Q: The target is a DUF3088 domain-containing protein from Burkholderia pseudomallei: MSRDLLLLLEPGFTDPRHPGERFVCPGSVPIEGLLASDPSKQPRLDIRRLPFARPREAAIAALDADHQGLPVLILGDDAPPPDDALALGQTRFVTDSRRILELLAERHGFPKLH

The starting design is an 81-residue minibinder: NNEYKGLTPNEVLVKASDIVNDYESAYFFQGIELSEEEIELLKIQRKVLGEMIEKYPDSKHIKNLKRLHEKASRIIDAIFQ

Predicted structure:
């Protein structure tokens, strides 16, 4: 039985095309805000922050080399996946940042979007 | 595009999400100019997503399709301001 795996682009990441600058991912950073709102819930899932550079080994391992986009929520098999989850083979996952926020509240007890 | 012919809403979303989300981040939030090739690829995603919305209005994926189509459209519209 696997837990949910949440892959995020690390806050303050660098991009070789823009030396000397630091960035946040607009899809990932609201999720970081939600995680920070209730740190006691974070251990309920596997949360990993990945660098900007590809290859992104954790994303490749969870999906494949053609699907390395972040953020992504890889659904574990210890609870039913939501009906609207995407499927790649046997893996169920969600790429829409707003939907990920909703699922973190529903599945793990983080605060709800108002 | 022939690559998308016969694909389900799930299959289209799996292929398109990576492209559209990467290009949103690159263009709007990192200030990276998209190449002509990348712009054309983005236009293909918008077109295919629009076709899926029309063909499958009752799909369980309809909200995701509409959000991703809207996102692709916003990027393209901003480029050609």
């Amino acid at each position: 039985m696997s837990r949910d795996l949440l892959l995020l682009l690390e806050p303050g990441f660098t991009d070789p095309r823009h030396p000397g600058e630091r960035f946040v991912c607009p899809g990932s950073v609201p999720i970081e805000g939600l995680l920070a709102s209730d740190p006691s819930k974070q251990p309920r899932l596997d949360i990993r922050r990945l660098p900007f550079a590809r290859p992104r080994e954790a994303a490749i391992a969870a999906l494949d080399a053609d699907h390395q986009g972040l953020p992504v929520l890889i659904l574990g098999d210890d609870a039913p996946p939501p009906d609207d989850a995407l499927a790649l083979g046997q893996t169920r996952f969600v790429t829409d940042s707003r939907r990920i926020l909703e699922l973190l509240a529903e599945r793990h007890g983080f605060p709800k979007l108002h | 595009n022939n690559e998308y012919k016969g694909l389900t809403p799930n299959e289209v979303l799996v292929k398109a999400s990576d492209i559209v989300n990467d290009y949103e981040s690159a263009y709007f939030f990192q200030g990276i100019e998209l190449s002509e090739e990348e712009i054309e690829l983005l236009k293909i995603q918008r077109k295919v997503l629009g076709e899926m919305i029309e063909k499958y209005p009752d799909s369980k994926h309809i909200k995701n399709l509409k959000r991703l189509h809207e996102k692709a459209s916003r990027i393209i519209d901003a480029i050609f301001q």

Where do they meet?

A: Binder helix 1 runs past target P26, R54, H67, G69, L86 and T95. The following loop reaches target F13, H18 and F23, while helix 3 faces the target's acidic D84 and D96. All structures and binding outcomes here come from computation, not experiment.

Q: Call the running best the parent. What about swapping N to Y at position 10 and R to Y at position 67?

A: Binder N10 touches target L86 and hydrogen-bonds to the A87 backbone; binder R67 forms a salt bridge with target D96. The result is a large predicted loss. No reliable pose emerges, so neither swap can be singled out.

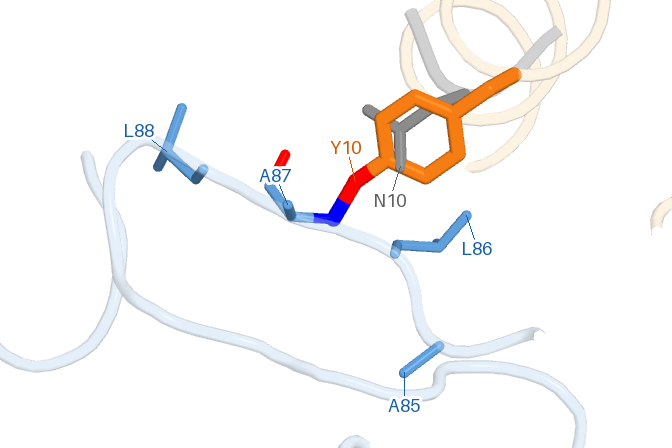
N to Y at position 10 near target L86 and A87, with the old side chain gray, the new one orange and target residues blue. Dashes in these pictures mark polar contacts in a single prediction; the description keeps to bonds found in a majority of the models.

Q: And D to Q at position 18 with H to Y at position 61?

A: Binder D18 hydrogen-bonds to the target's G69 backbone, and binder H61 rests against target D84. The modelled interface improves greatly, making this candidate the parent. Q18 lies against target H67 and bonds to the backbones of Q68 and G69. Y61 keeps target D84, adds L86 and bonds to the A85 backbone. Longer side chains with hydrogen-bond donors probably reach these backbone groups better.

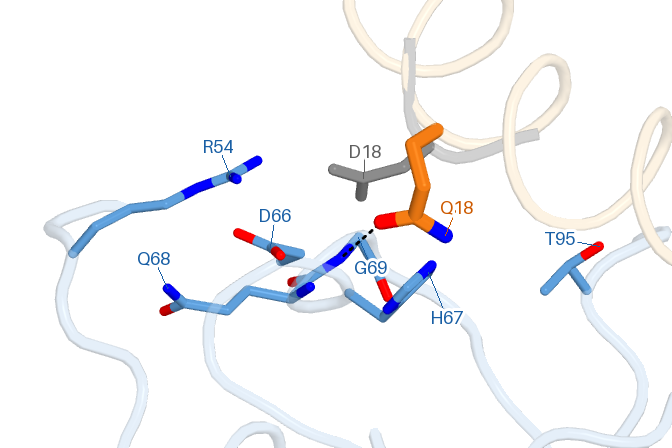
D to Q at position 18, with target H67, Q68 and G69.

Q: What about Q to A at position 18 with Y to M at position 61?

A: The parent's residues bond to the target backbone at Q68, G69 and A85. This pair is computed to be strongly unfavorable. A18 only grazes the target, and M61 retains just target D84. Neither side chain can replace those hydrogen bonds, a likely reason for the loss.

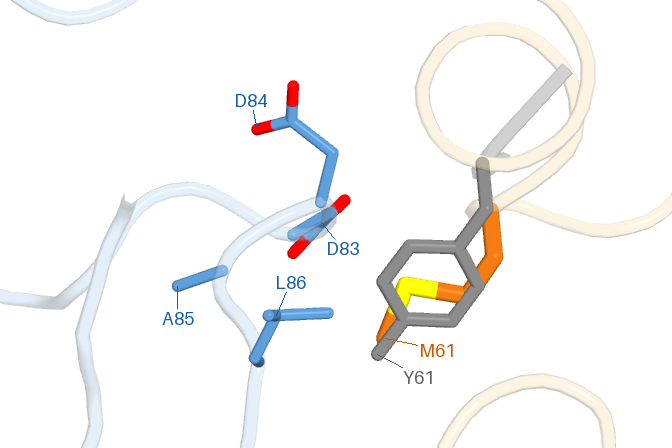
Y to M at position 61, with target D84, A85 and L86.

Q: Q to D at position 18 with F to H at position 29?

A: Binder Q18 contacts target H67 through G69, and binder F29 leans on target P26. The modelled interaction gets weaker. H29 still meets target P26, while D18 keeps only the bond to target G69. That points toward position 18, though the pair does not isolate it.

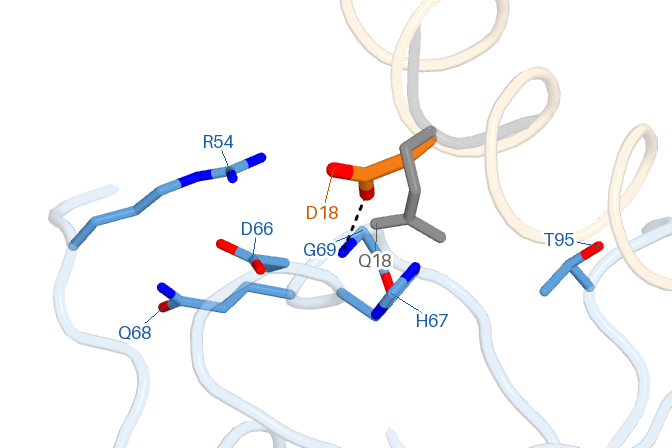
Q to D at position 18, with target H67, Q68 and G69.

Q: How do L to G at position 13 and K to I at position 60 fare?

A: Binder L13 touches target L86, and loop residue K60 holds target D83 through a salt bridge and a backbone hydrogen bond. The predicted loss is large, with no dependable placement of the binder. Glycine may loosen helix 1, and isoleucine cannot pair with an acid.

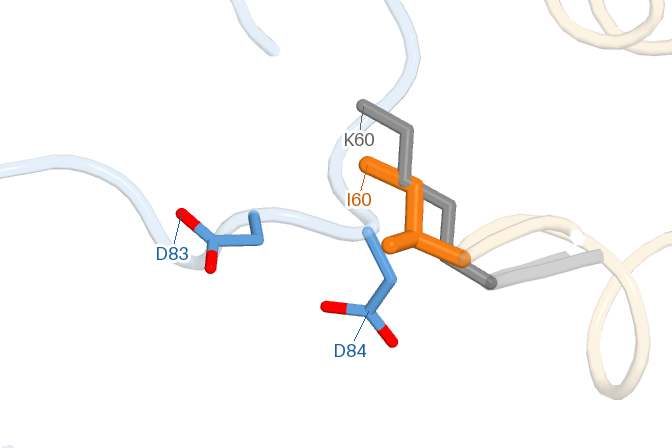
K to I at position 60, with target D83 and D84.

Q: Q to L at position 18 with K to R at position 60?

A: Binder Q18 bonds to target Q68 and G69, and binder K60 to target D83. The modelled interface deteriorates sharply. L18 hardly reaches the target; R60 keeps the salt bridge but loses the backbone bond. Leucine's size seems a poor substitute for glutamine's amide, although either swap could contribute.

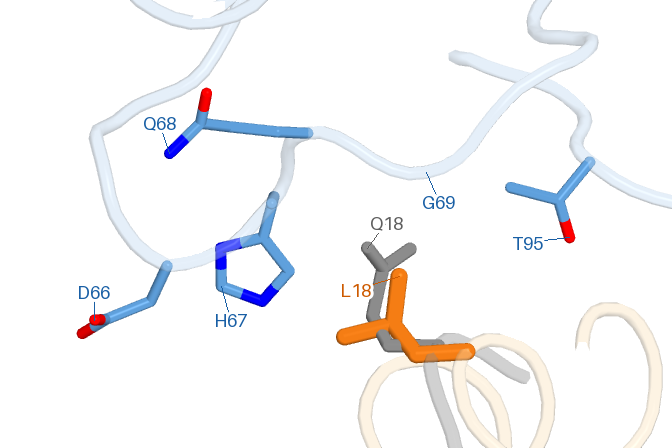
Q to L at position 18, with target D66 through G69.

Q: What of D to Q at position 22 with S to E at position 25?

A: In helix 1, D22 pairs with target R54 and S25 touches target P26. This brings a large predicted loss. Q22 has no lasting contact, E25 merely brushes target L9 and F52, and binder S17 and Q18 lose their hydrogen bonds to the target. The helix may sit less well without its charge pair.

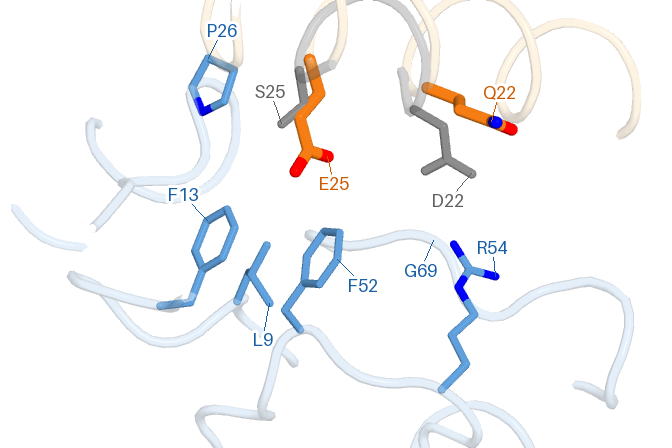
D to Q at position 22 and S to E at position 25, with target P26 and R54.

Q: Q to V at position 30 with K to G at position 60?

A: Binder loop residue Q30 lies against target F13 and F23 and hydrogen-bonds to D15 and H18; binder K60 pairs with target D83. The candidate is computed to be unfavorable. V30 still packs there but cannot bond to target D15, and G60 gives up target D83. The missing polar contacts plausibly outweigh packing added elsewhere.

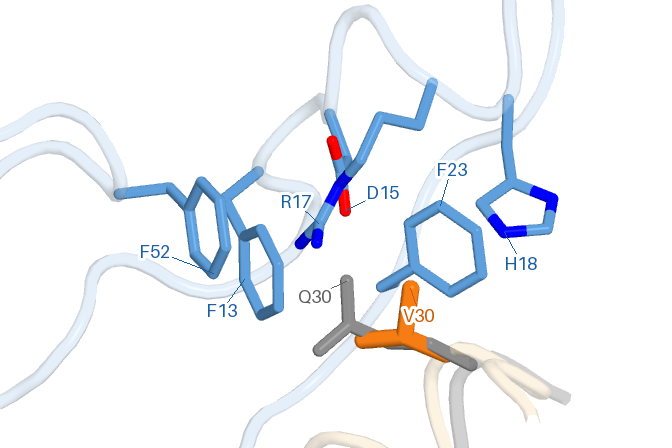
Q to V at position 30, with target F13, D15 and F23.

Q: And N to D at position 10 with L to Y at position 13?

A: Both old residues touch target L86, and N10 bonds to the target's A87 backbone. The modelled interaction gets much weaker, leaving no trustworthy pose. Aspartate lacks asparagine's donor group and tyrosine may be too bulky, but no contacts confirm either idea.

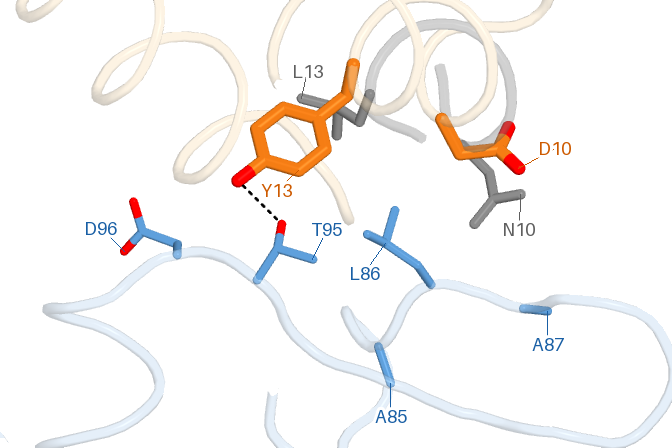
N to D at position 10 and L to Y at position 13, with target L86 and A87.

Q: What does R to P at position 67 do alone?

A: Binder R67 forms the salt bridge with target D96. The swap is computed to be highly unfavorable, and the binder's position becomes uncertain. Proline removes the charge and probably disrupts helix 3, so this does not reveal the bridge's own worth.

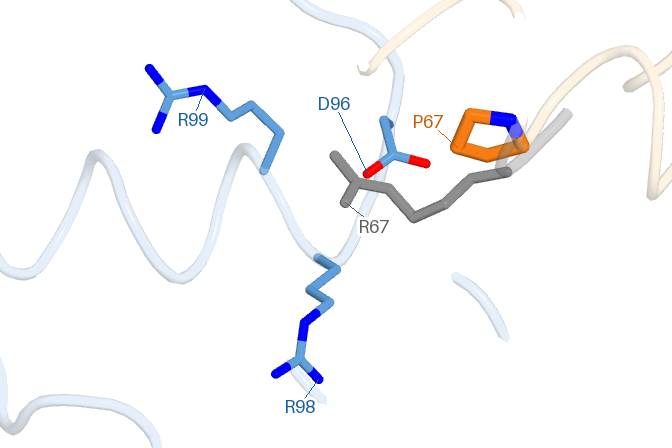
R to P at position 67, with target D96, R98 and R99.

Q: K to E at position 60 with N to H at position 64?

A: Binder K60 pairs with target D83, while N64 in helix 3 only skims target L86 and D96. The modelled interface deteriorates. H64 bonds to target D84 and touches R99, but E60 makes little contact. Placing an acid beside target D83 and D84 likely costs more than histidine adds.

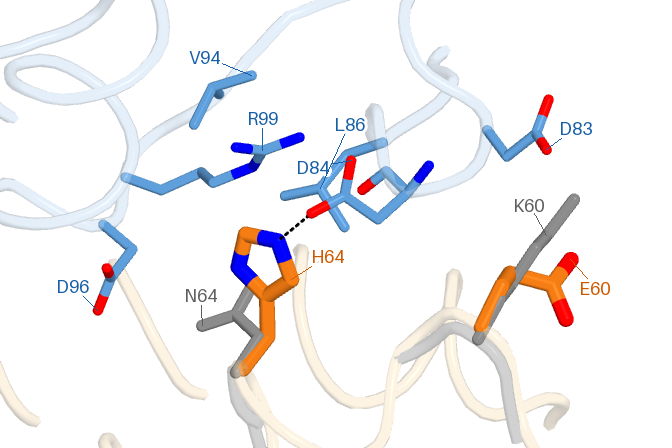
K to E at position 60 and N to H at position 64, with target D83, D84 and R99.

Q: How about Q to L at position 30 by itself?

A: Binder Q30 touches target F13 and F23, with its side chain bonded to target D15. There is a large predicted loss. L30 keeps both rings and adds target F52, but the D15 bond disappears, as does the one from binder S17 to target T95. Despite its aromatic neighbours, this position appears to need a polar tip.

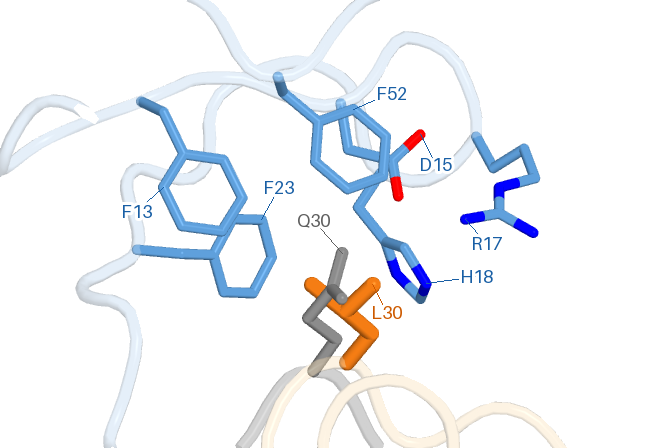
Q to L at position 30, with target F13, D15, F23 and F52.

Q: Q to Y at position 30 with K to A at position 60?

A: Binder Q30 bonds to target D15 and H18, and binder K60 to target D83. The modelled interaction gets weaker. Y30 touches only target F13, and A60 meets target D83 without bonding. Trading polar interactions for simple packing is again the likely cost.

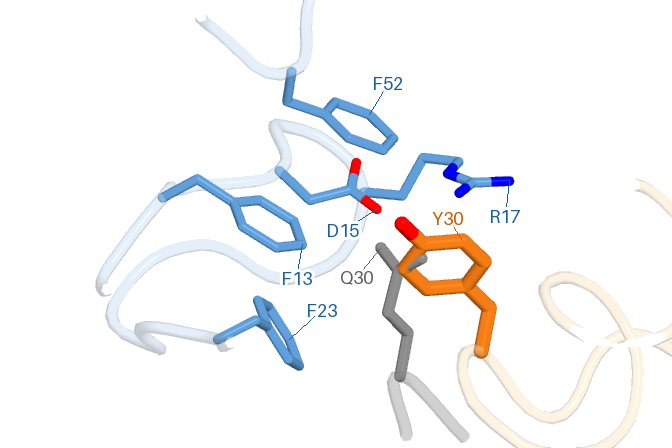
Q to Y at position 30, with target F13, D15 and F23.

Q: Q to R at position 30 with N to Q at position 64?

A: Binder Q30 hydrogen-bonds to target D15, while binder N64 scarcely reaches target L86 and D96. This is a predicted gain, and the candidate becomes the parent. R30 forms a salt bridge with target D15 and lies against F23 and F52. Q64 bonds to the side chain and backbone of target D84 and touches D96. Complementary charge and extra reach may both help.

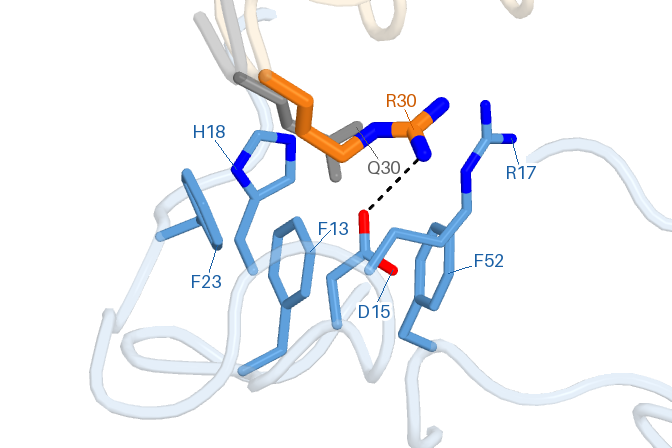
Q to R at position 30, with target D15, F23 and F52.

Q: What about Y to W at position 61 with Q to W at position 64?

A: Binder Y61 and Q64 bond to target A85 and D84, respectively. The pair is computed to be very unfavorable, and no convincing pose forms. Two bulky rings a helical turn apart may crowd this target loop.

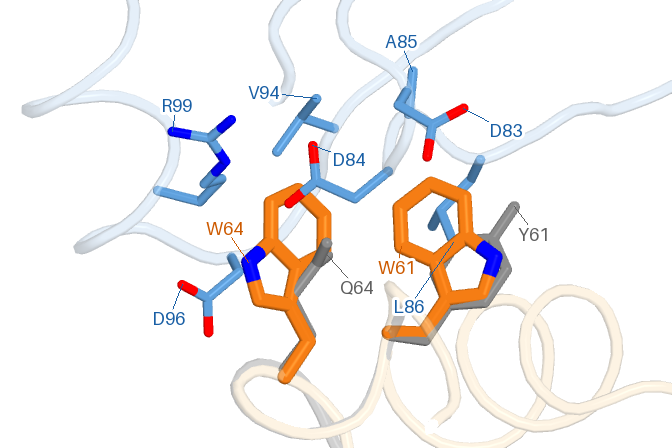
Y to W at position 61 and Q to W at position 64, overlaid on the parent's pose near target D84, A85 and D96.

Q: And Q to D at position 18 alone, on this parent?

A: Binder Q18 touches target H67 and bonds to the Q68 and G69 backbones. The modelled interface deteriorates. D18 trades those contacts for a salt bridge with target R54, and binder K60 loses its bridge to target D83. This suggests the amide's backbone bonds are worth more here than a new charge pair.

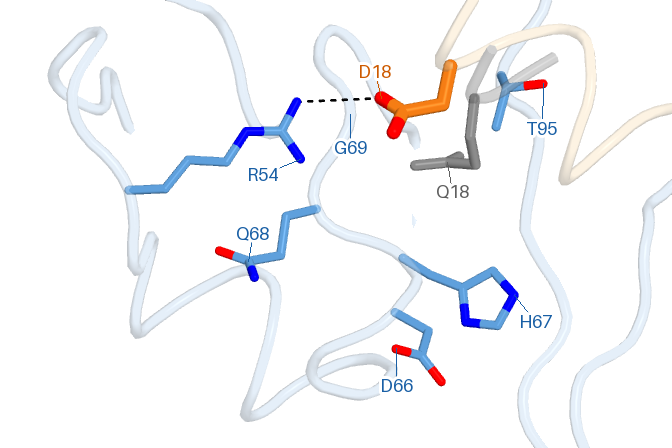
Q to D at position 18, with target R54, Q68 and G69.

Q: S to N at position 25?

A: In this parent, S25 has no consistent target contact. The modelled interaction gets stronger, so the swap carries forward into a new parent. N25 settles against target C25, and binder E24 now meets target P26. The somewhat larger neutral side chain probably fills a gap.

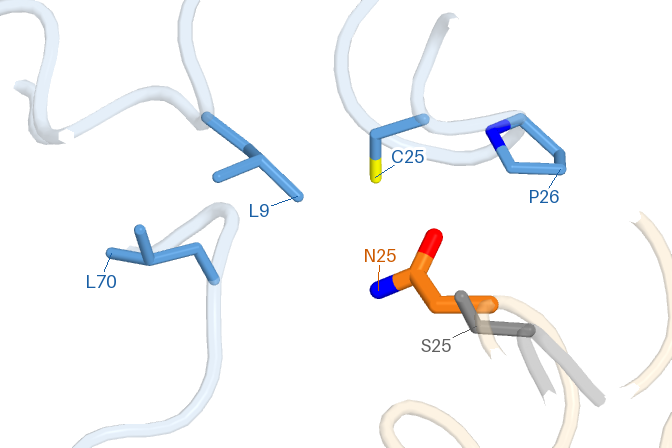
S to N at position 25, with target C25 and P26.

Q: I to H at position 32 with Y to I at position 61?

A: Binder loop residue I32 rests on target H18; binder Y61 spans target D84 through L86. The predicted loss is large. H32 shifts to bond with target R17, I61 keeps only target D84, and binder N10 and S17 lose their hydrogen bonds to the target. As with methionine, losing tyrosine's ring and hydroxyl may contribute.

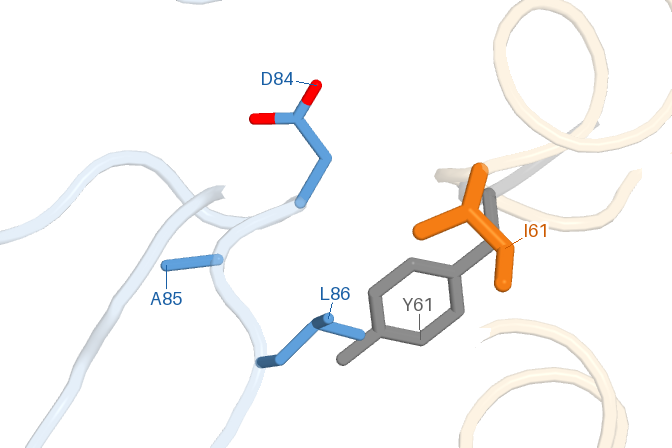
Y to I at position 61, with target D84, A85 and L86.

Q: K to H at position 60 with R to Y at position 67?

A: Binder K60 and R67 form salt bridges with target D83 and D96, respectively. The modelled interface deteriorates greatly. H60 still touches target D83, and Y67 spreads over target D96, R98 and R99 and bonds to E102. Both original bridges vanish, and the added contacts apparently cannot compensate.

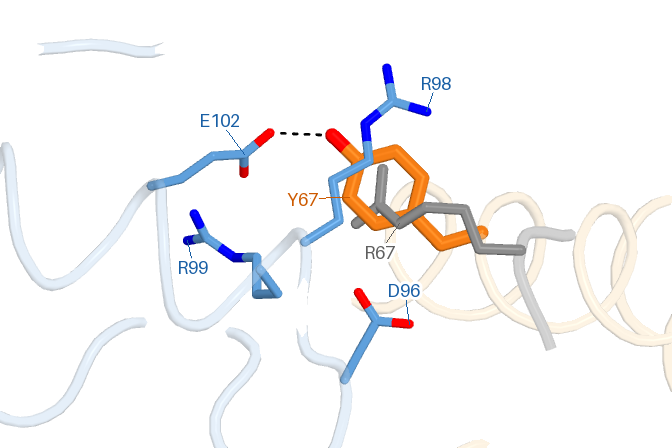
R to Y at position 67, with target D96, R98, R99 and E102.

Q: Which design comes out best overall?

A: It carries D to Q at position 18, S to N at position 25, Q to R at position 30, H to Y at position 61 and N to Q at position 64. Its interface is confidently modelled, with a large predicted gain over the start.

Its sequence is: NNEYKGLTPNEVLVKASQIVNDYENAYFFRGIELSEEEIELLKIQRKVLGEMIEKYPDSKYIKQLKRLHEKASRIIDAIFQ

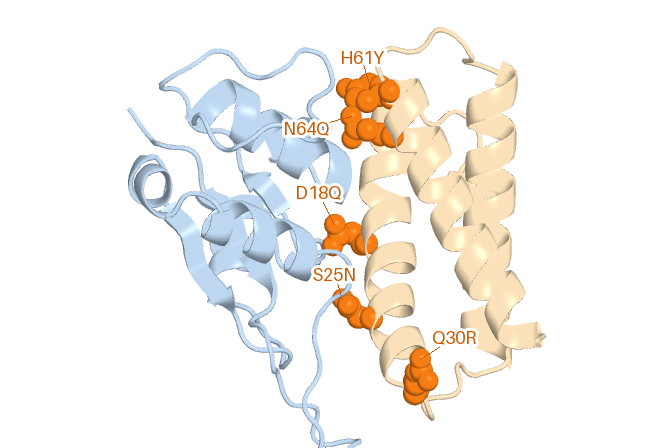
The whole final complex, with the target pale blue, the binder pale orange and side chains that differ from the start as orange spheres.

Q: What does this target want from a binder?

A: The predictions favor side chains that hydrogen-bond to the target's backbone: binder Q18 to target Q68 and G69, binder Y61 to target A85, and binder Q64 to target D84. They also favor positive residues facing target acids, with binder K60 at target D83 and binder R67 at target D96. Binder position 30 does best with a long polar side chain, although R30's bridge to target D15 is not among the final model's contacts.

Along helix 1, the favored design keeps hydrophobic L13 and V14 on target L86, polar N10 and S17 at target A87 and T95, acidic D22 at target R54, and neutral N25 against target C25. Single swaps support binder Q18, N25 and a polar position 30; most other preferences rest on paired swaps or retained contacts. The predictions discourage trading polar contacts for hydrophobic bulk, putting an acid at binder position 18 or 60, pairing tryptophans at 61 and 64, and placing proline or glycine in the contacting helices.